# Minibinder variants against very short patch repair endonuclease

Target, very short patch repair endonuclease: MADVHSKETRSYNMSRIRSKDTKPELLVRKFLHKNGFRYRLHVKDMPGKPDIVLPKYKTVIFIHGCFWHGHEGCKKAALPETRREWWETKINYNNKNDVNVEALLKAAGWNIITIWQCDMKKSLLENTFNNLLENLRQIS

Starting binder: SIFEKAAKFYQLFMDGKDEEAGKIAKELVADEEGTEEFIWMAKNFLNDKEKEAFLELLEKYVEQ

All structures and binding effects described here were predicted, and none was measured.

## The target's tryptophan patch

The mutation p.Phe45Asn gave a binder likely on par with the starting design, which remained the baseline. In binder helix 3, Phe45 had rested against target Trp68, Trp87, Lys90 and Asn94. Asn45 kept only Trp68 and Lys90 but hydrogen-bonded to the lysine, which may have offset the lost aromatic surface.

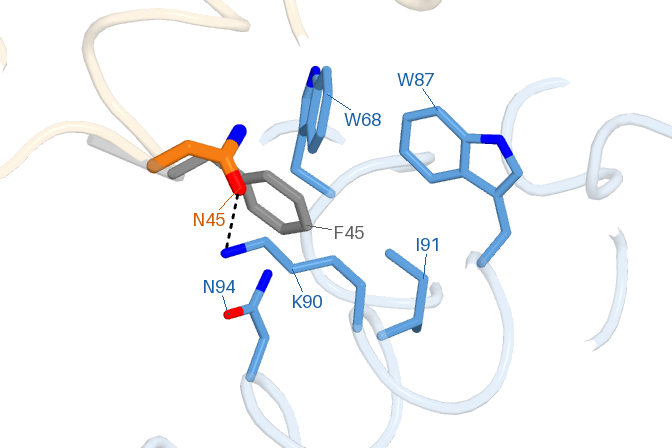
Binder p.Phe45Asn, with the old side chain in gray, the new one in orange, and target Trp68, Trp87, Lys90 and Asn94 in blue. In every panel, a dashed line is a polar contact in that particular model; some don't hold up in repeat predictions, and the text doesn't count them.

Relative to the baseline, p.Tyr10Glu was predicted to disfavor complex formation and was dropped. This helix 1 position traded packing against target Trp86 and Trp87 for a salt bridge to Lys90, and binder Gln11 also lost target Trp87. A charge pair apparently could not replace a ring covering the tryptophans.

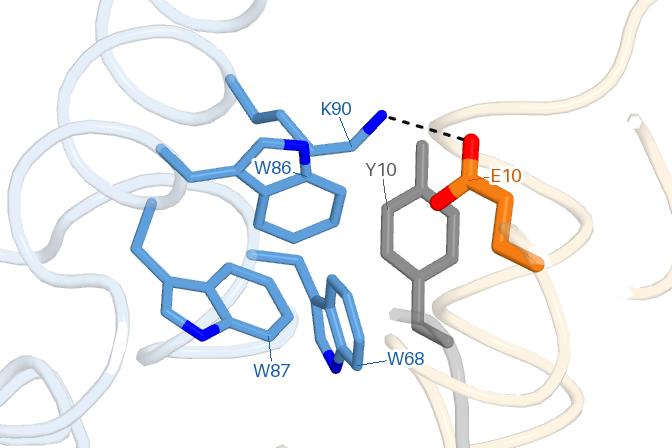
Binder p.Tyr10Glu with target Trp68, Trp86, Trp87 and Lys90.

## Binder helix 3 and the loop before it

In the p.Asp31Gly/p.Ile39Val variant, the binder's modelled hold on the target was about the same, so the baseline stood. Loop residue 31 only grazed target Asn13 either way. Val39 kept the isoleucine's contacts with target Arg16, Ile17, Lys20 and Thr22 and added Asp21, suggesting that a shorter branched side chain could cover this surface.

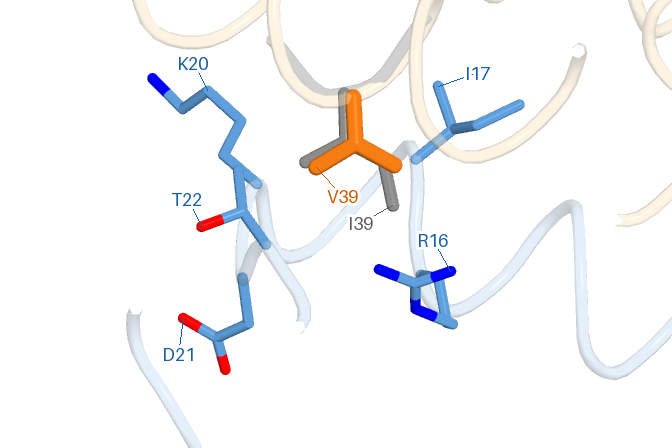
Binder p.Ile39Val with target Arg16, Ile17, Lys20, Asp21 and Thr22.

With p.Glu37Gln, predicted binding was level with the baseline, and the mutation was not kept. Binder Glu37 had hydrogen-bonded to target Trp68 and Gln117, whereas the amide retained only the Trp68 bond. The negative charge seemed dispensable, although new contacts, including a salt bridge from binder Glu59 to target Arg18, may have compensated.

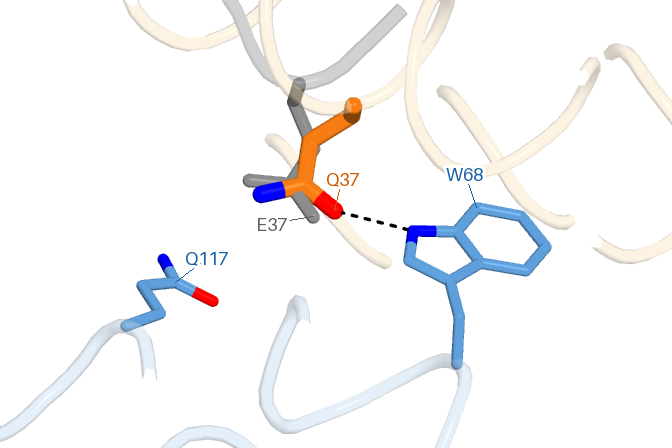
Binder p.Glu37Gln with target Trp68 and Gln117.

Compared with the baseline, p.Asp31Leu was computed to favor complex formation, and it was carried forward. Like the aspartate, binder Leu31 only brushed target Asn13, so the contacts did not explain the gain.

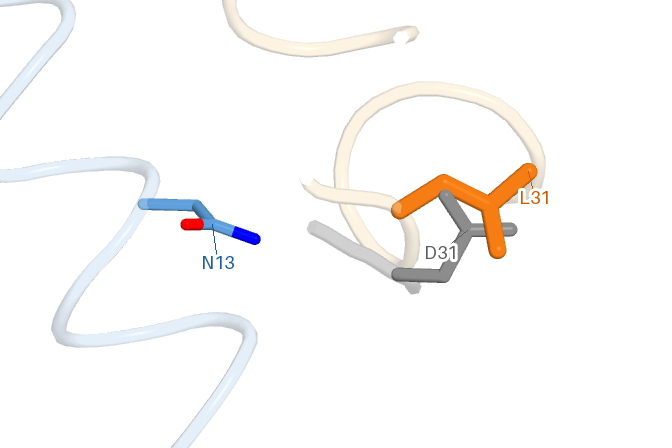
Binder p.Asp31Leu with target Asn13.

In the p.Ile39Gln/p.Phe45Ile variant, the predicted hold was essentially unchanged, and neither mutation was retained. Binder Gln39 lost target Lys20 but hydrogen-bonded to the Arg16 backbone. Binder Ile45 kept target Trp68 and Asn94 while giving up Trp87 and Lys90. Both positions appeared tolerant, though opposing effects could have cancelled.

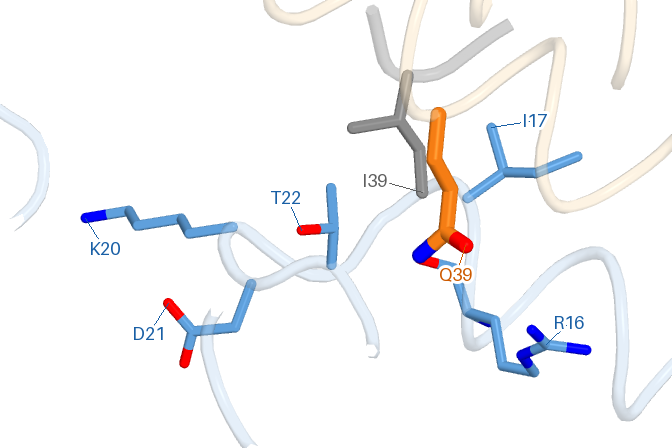
Binder p.Ile39Gln with target Arg16, Ile17, Lys20 and Thr22.

Introducing p.Thr35Phe gave what was predicted to be a far poorer binder, and it was discarded. Binder Thr35 had nestled against target Asn13, Arg16 and Ile17, hydrogen-bonding to Asn13. The phenyl ring touched Asn13, Met14 and Ile17 but could not form that bond, and binder Val29 lost its backbone hydrogen bond to target Asn13 too. The site probably needed a small polar side chain.

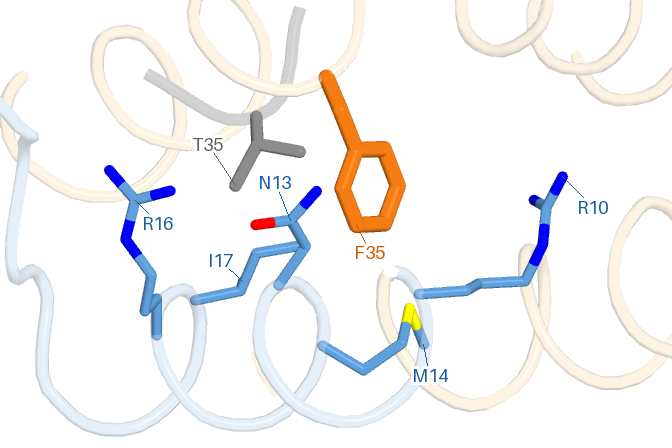
Binder p.Thr35Phe with target Asn13, Met14, Arg16 and Ile17.

## Binder helix 1

Relative to the baseline, p.Phe3Gln/p.Gln11Val was predicted to favor complex formation, and both mutations joined Leu31 in the baseline. Binder Gln3 stayed against target Phe67 and Lys76 but lost Ala78. Binder residue 11 shifted from target Arg83 and Trp86 to Trp86 and Trp87. A nonpolar valine plausibly suited those indole rings, but neither mutation was tested alone.

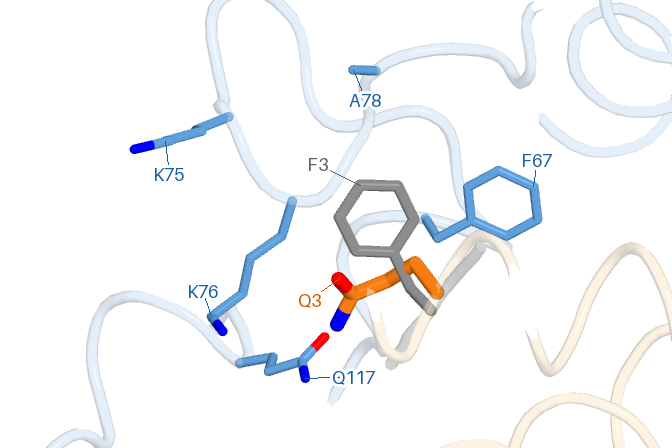
Binder p.Phe3Gln with target Phe67, Lys76 and Ala78.

## Binder helices 3 and 4

In the p.Trp40Leu variant, the computed hold on the target was weaker, so tryptophan stayed. From helix 3, Trp40 had spanned target Thr22, Pro24, His64, Gly65, Trp68 and Gln117 and hydrogen-bonded to the Ile63 backbone. Leucine reached only Thr22 and Gly65, probably leaving this broad site underfilled.

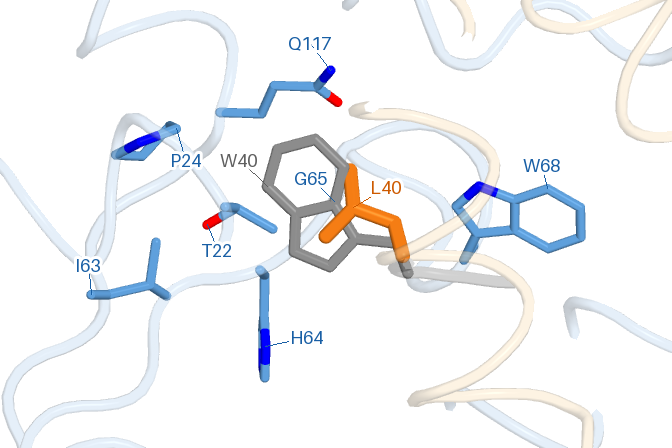
Binder p.Trp40Leu with target Thr22, Pro24, Ile63, His64, Gly65, Trp68 and Gln117.

The p.Glu59Ser binder was expected to be on par with the baseline and was not adopted. Serine removed the salt bridge from helix 4 to target Arg18 and made no lasting contact of its own. The bridge apparently contributed little, as is common when water competes for charged groups.

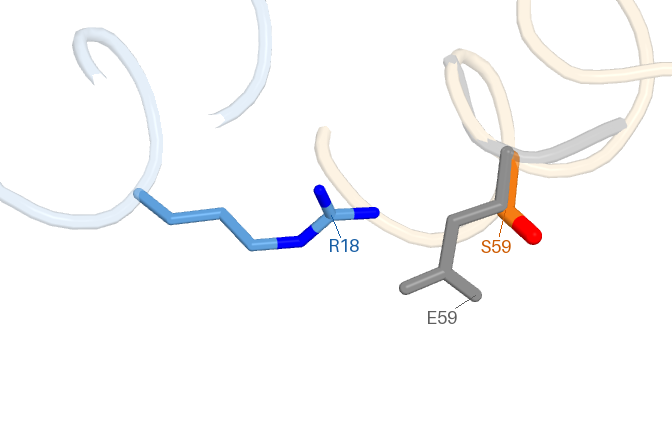
Binder p.Glu59Ser with target Arg18.

Against the baseline, p.Phe38Leu/p.Phe45Met was modelled as favoring complex formation, and this variant became the baseline. Binder Leu38 scarcely reached target Ile17, where Phe38 had rested, while binder Phe54 gained that contact. The flexible Met45 kept target Trp68 and Lys90 but lost Trp87 and Asn94. The helices may have settled together better, but the contacts neither explained the gain nor assigned it to one mutation.

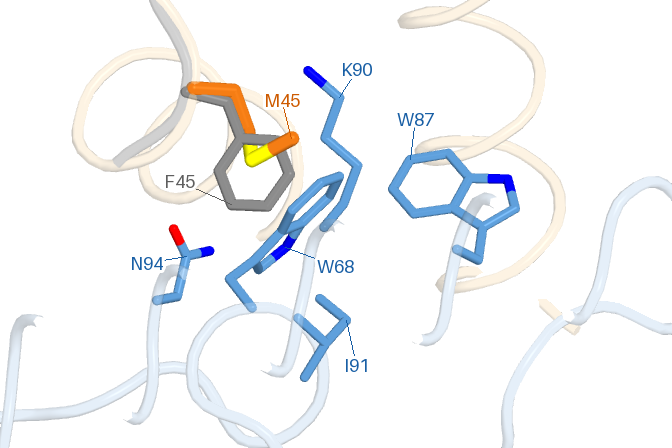
Binder p.Phe45Met with target Trp68, Trp87, Lys90 and Asn94.

## Around target Phe67 and Trp68

In the p.Gln3Glu/p.Ala7Ile variant, the predicted hold was weaker, and the pair was dropped. Binder Glu3 formed a salt bridge with target Lys76 but left Phe67. Binder Ile7 added target Pro80 to the alanine's contacts with Phe67 and Trp87, while binder Ala6 lost target Trp68. The extra bulk may have displaced helix 1, though the new charge could also have been responsible.

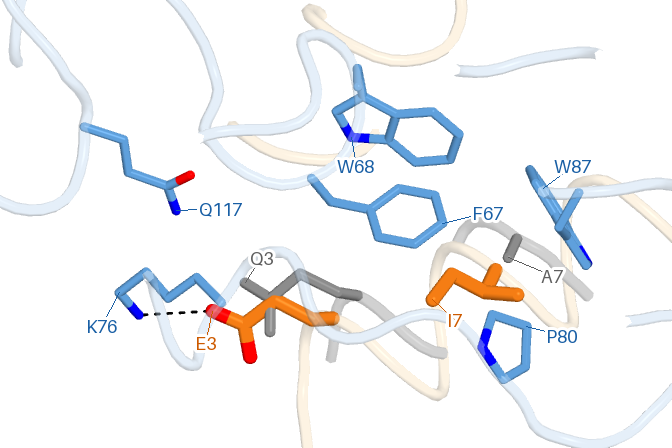
Binder p.Gln3Glu/p.Ala7Ile with target Phe67, Trp68, Lys76, Pro80 and Trp87.

Together, p.Asp15Asn/p.Met41Tyr gave a far poorer predicted binder than the baseline, and neither was kept. Binder residue 15, in helix 1, lost only a marginal contact with target Arg83. In helix 3, Tyr41 lay against target Trp68 as methionine had, while binder Ala6 lost touch with that ring. Crowding by the rigid tyrosine was plausible, but the contacts did not account for so large a loss.

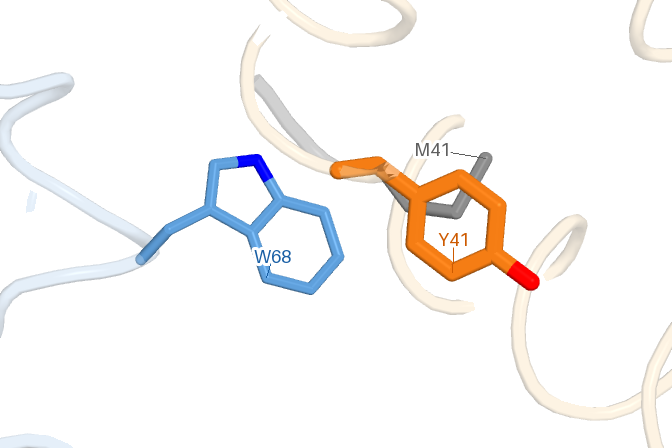
Binder p.Met41Tyr with target Trp68.

Relative to the baseline, p.Tyr10Pro/p.Asn44Ser was computed to disfavor complex formation and was set aside. Binder Pro10 touched target Trp68 and Trp87 but no longer Trp86, and proline tends to disrupt helices. The shorter binder Ser44 still met target His69 but lost the hydrogen bond to it, along with the Trp68 contact. Either mutation could have caused the decline.

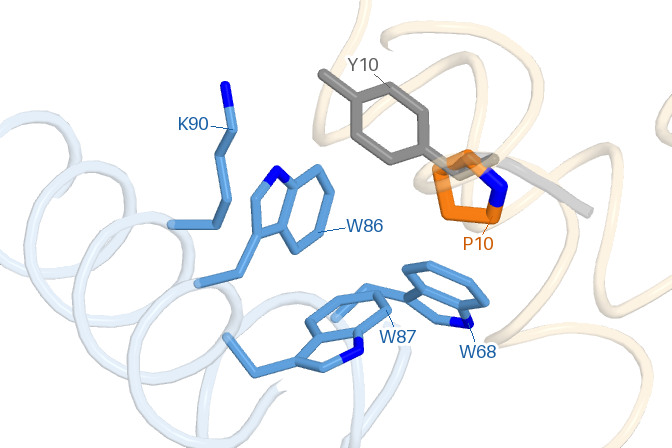
Binder p.Tyr10Pro with target Trp68, Trp86, Trp87 and Lys90.

In the p.Trp40Phe variant, the modelled hold was weaker, and the baseline stood. Phenylalanine kept target Thr22, His64, Gly65 and Gln117 but lost Pro24, Trp68 and the hydrogen bond to the Ile63 backbone. Aromatic character alone seemed insufficient without the indole's size or its NH donor.

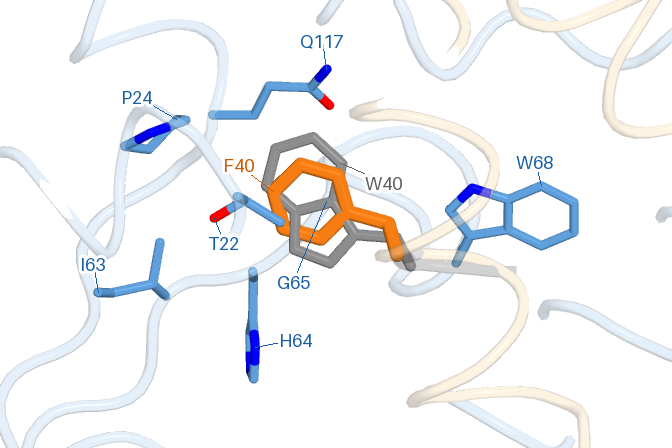
Binder p.Trp40Phe with target Thr22, Pro24, Ile63, His64, Gly65, Trp68 and Gln117.

## Around the target's N-terminal helices

With p.Glu36Arg/p.Leu55Lys, the binder was predicted to roughly match the baseline, which was retained. Binder Glu36 had formed a salt bridge to target Arg16 and a hydrogen bond to the Lys23 backbone, whereas Arg36 simply leaned on target Thr22 and Pro24. Binder residue 55 lost its faint contacts with target Ile17 and Arg18. The tolerated charge reversal suggested that these polar links mattered little.

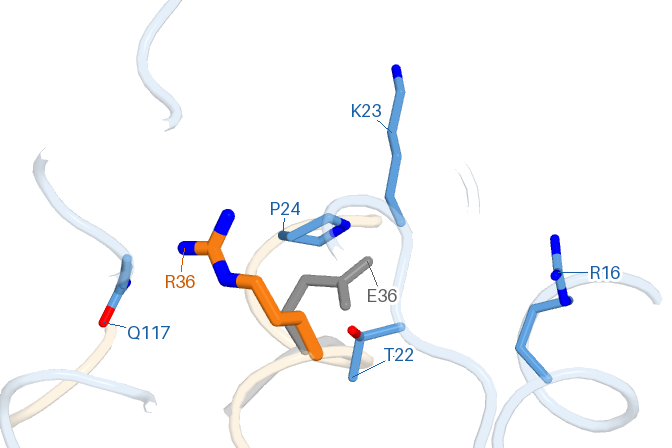
Binder p.Glu36Arg with target Arg16, Thr22, Lys23 and Pro24.

In the predictions, p.Glu4Leu/p.Glu33Met seemed to leave complex formation about as it was, and the pair was not carried forward. Leu4 in binder helix 1 settled against target Pro80, and Met33 in helix 3 exchanged a salt bridge with target Lys76 for contact with Pro24. These nonpolar gains may have been offset as binder Val29 left target Arg10 and Met14, and binder Glu32 lost its bridge to target Lys23.

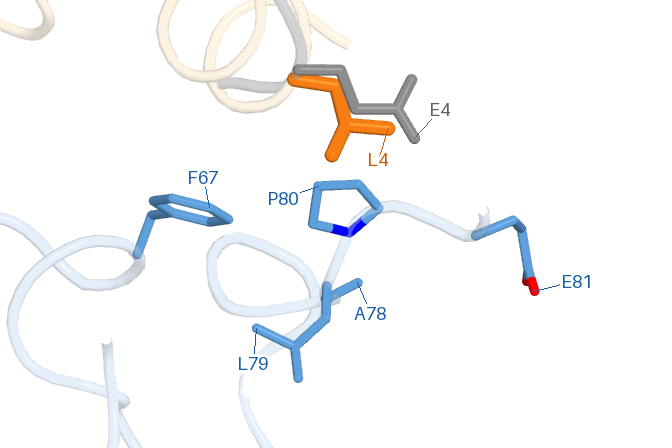
Binder p.Glu4Leu with target Phe67, Ala78, Leu79, Pro80 and Glu81.

In the p.Val11Thr/p.Glu63Tyr variant, the expected hold was weaker, and both mutations were dropped. Binder Thr11 kept target Trp86 and Trp87 but brought a hydroxyl to that nonpolar patch. Near the binder's C-terminus, Tyr63 gave up the salt bridge to target Arg18, touched Arg10 and Met14, and hydrogen-bonded to Asn13. Binder Val29 lost its own contacts with target Arg10, Asn13 and Met14, suggesting displacement by the tyrosine, although the mutations' effects were not separated.

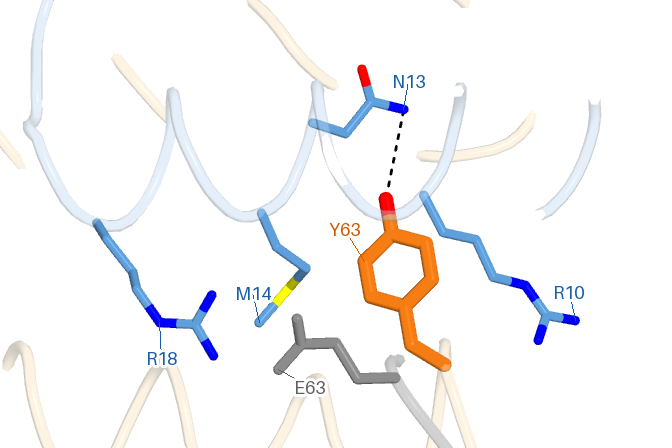
Binder p.Glu63Tyr with target Arg10, Asn13, Met14 and Arg18.

The p.Leu31Thr/p.Trp40Met variant was predicted to bind far more poorly than the baseline and was discarded. Binder residue 31 still only skimmed target Asn13. Binder Met40 kept target Thr22, Pro24 and Gln117 but lost His64, Gly65, Trp68 and the bond to the Ile63 backbone. This fitted the other losses at position 40, though removing the favorable Leu31 may have added to the cost.

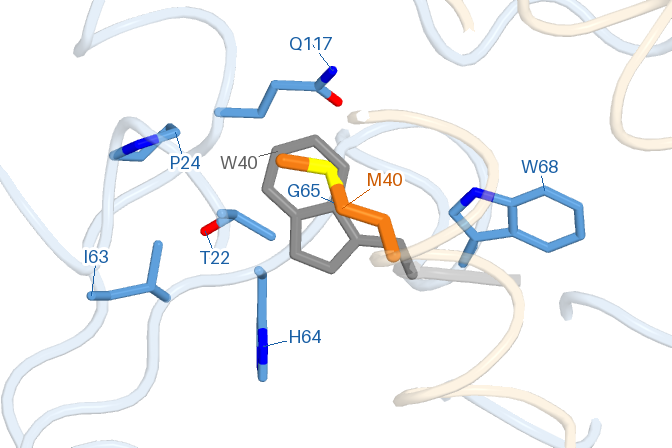
Binder p.Trp40Met with target Thr22, Pro24, Ile63, His64, Gly65, Trp68 and Gln117.

## The whole interface

The best design carried p.Phe3Gln/p.Gln11Val/p.Asp31Leu/p.Phe38Leu/p.Phe45Met. It was predicted to bind far better than the starting design, and its interface was modelled with confidence.

Final binder: SIQEKAAKFYVLFMDGKDEEAGKIAKELVALEEGTEELIWMAKNMLNDKEKEAFLELLEKYVEQ

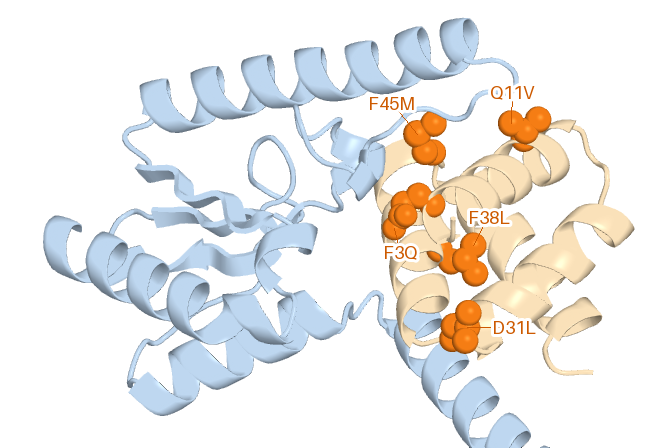
The final complex, with the target in pale blue, the binder in pale orange and the side chains that differ from the start as orange spheres.

The predictions favored a binder anchored by Trp40, filling the site between target Thr22 and Trp68 and bonding to the Ile63 backbone. They also favored the small, polar binder Thr35 at target Asn13 and the aromatic binder Tyr10 against target Trp86 and Trp87. Binder Leu31 helped for reasons the contacts did not show, while Gln3 with Val11, and Leu38 with Met45, were favored as pairs. Paired variants gave less direct support for keeping the binder's small Ala7, flexible Met41, hydrogen-bonding Asn44 and acidic Glu63.

Binder positions 39 and 45 accepted varied side chains, and the salt bridges from positions 33, 36 and 59 seemed expendable. The changes that the predictions most clearly argued against were shrinking binder Trp40, placing a bulky ring at position 35 and replacing Tyr10 with an acid.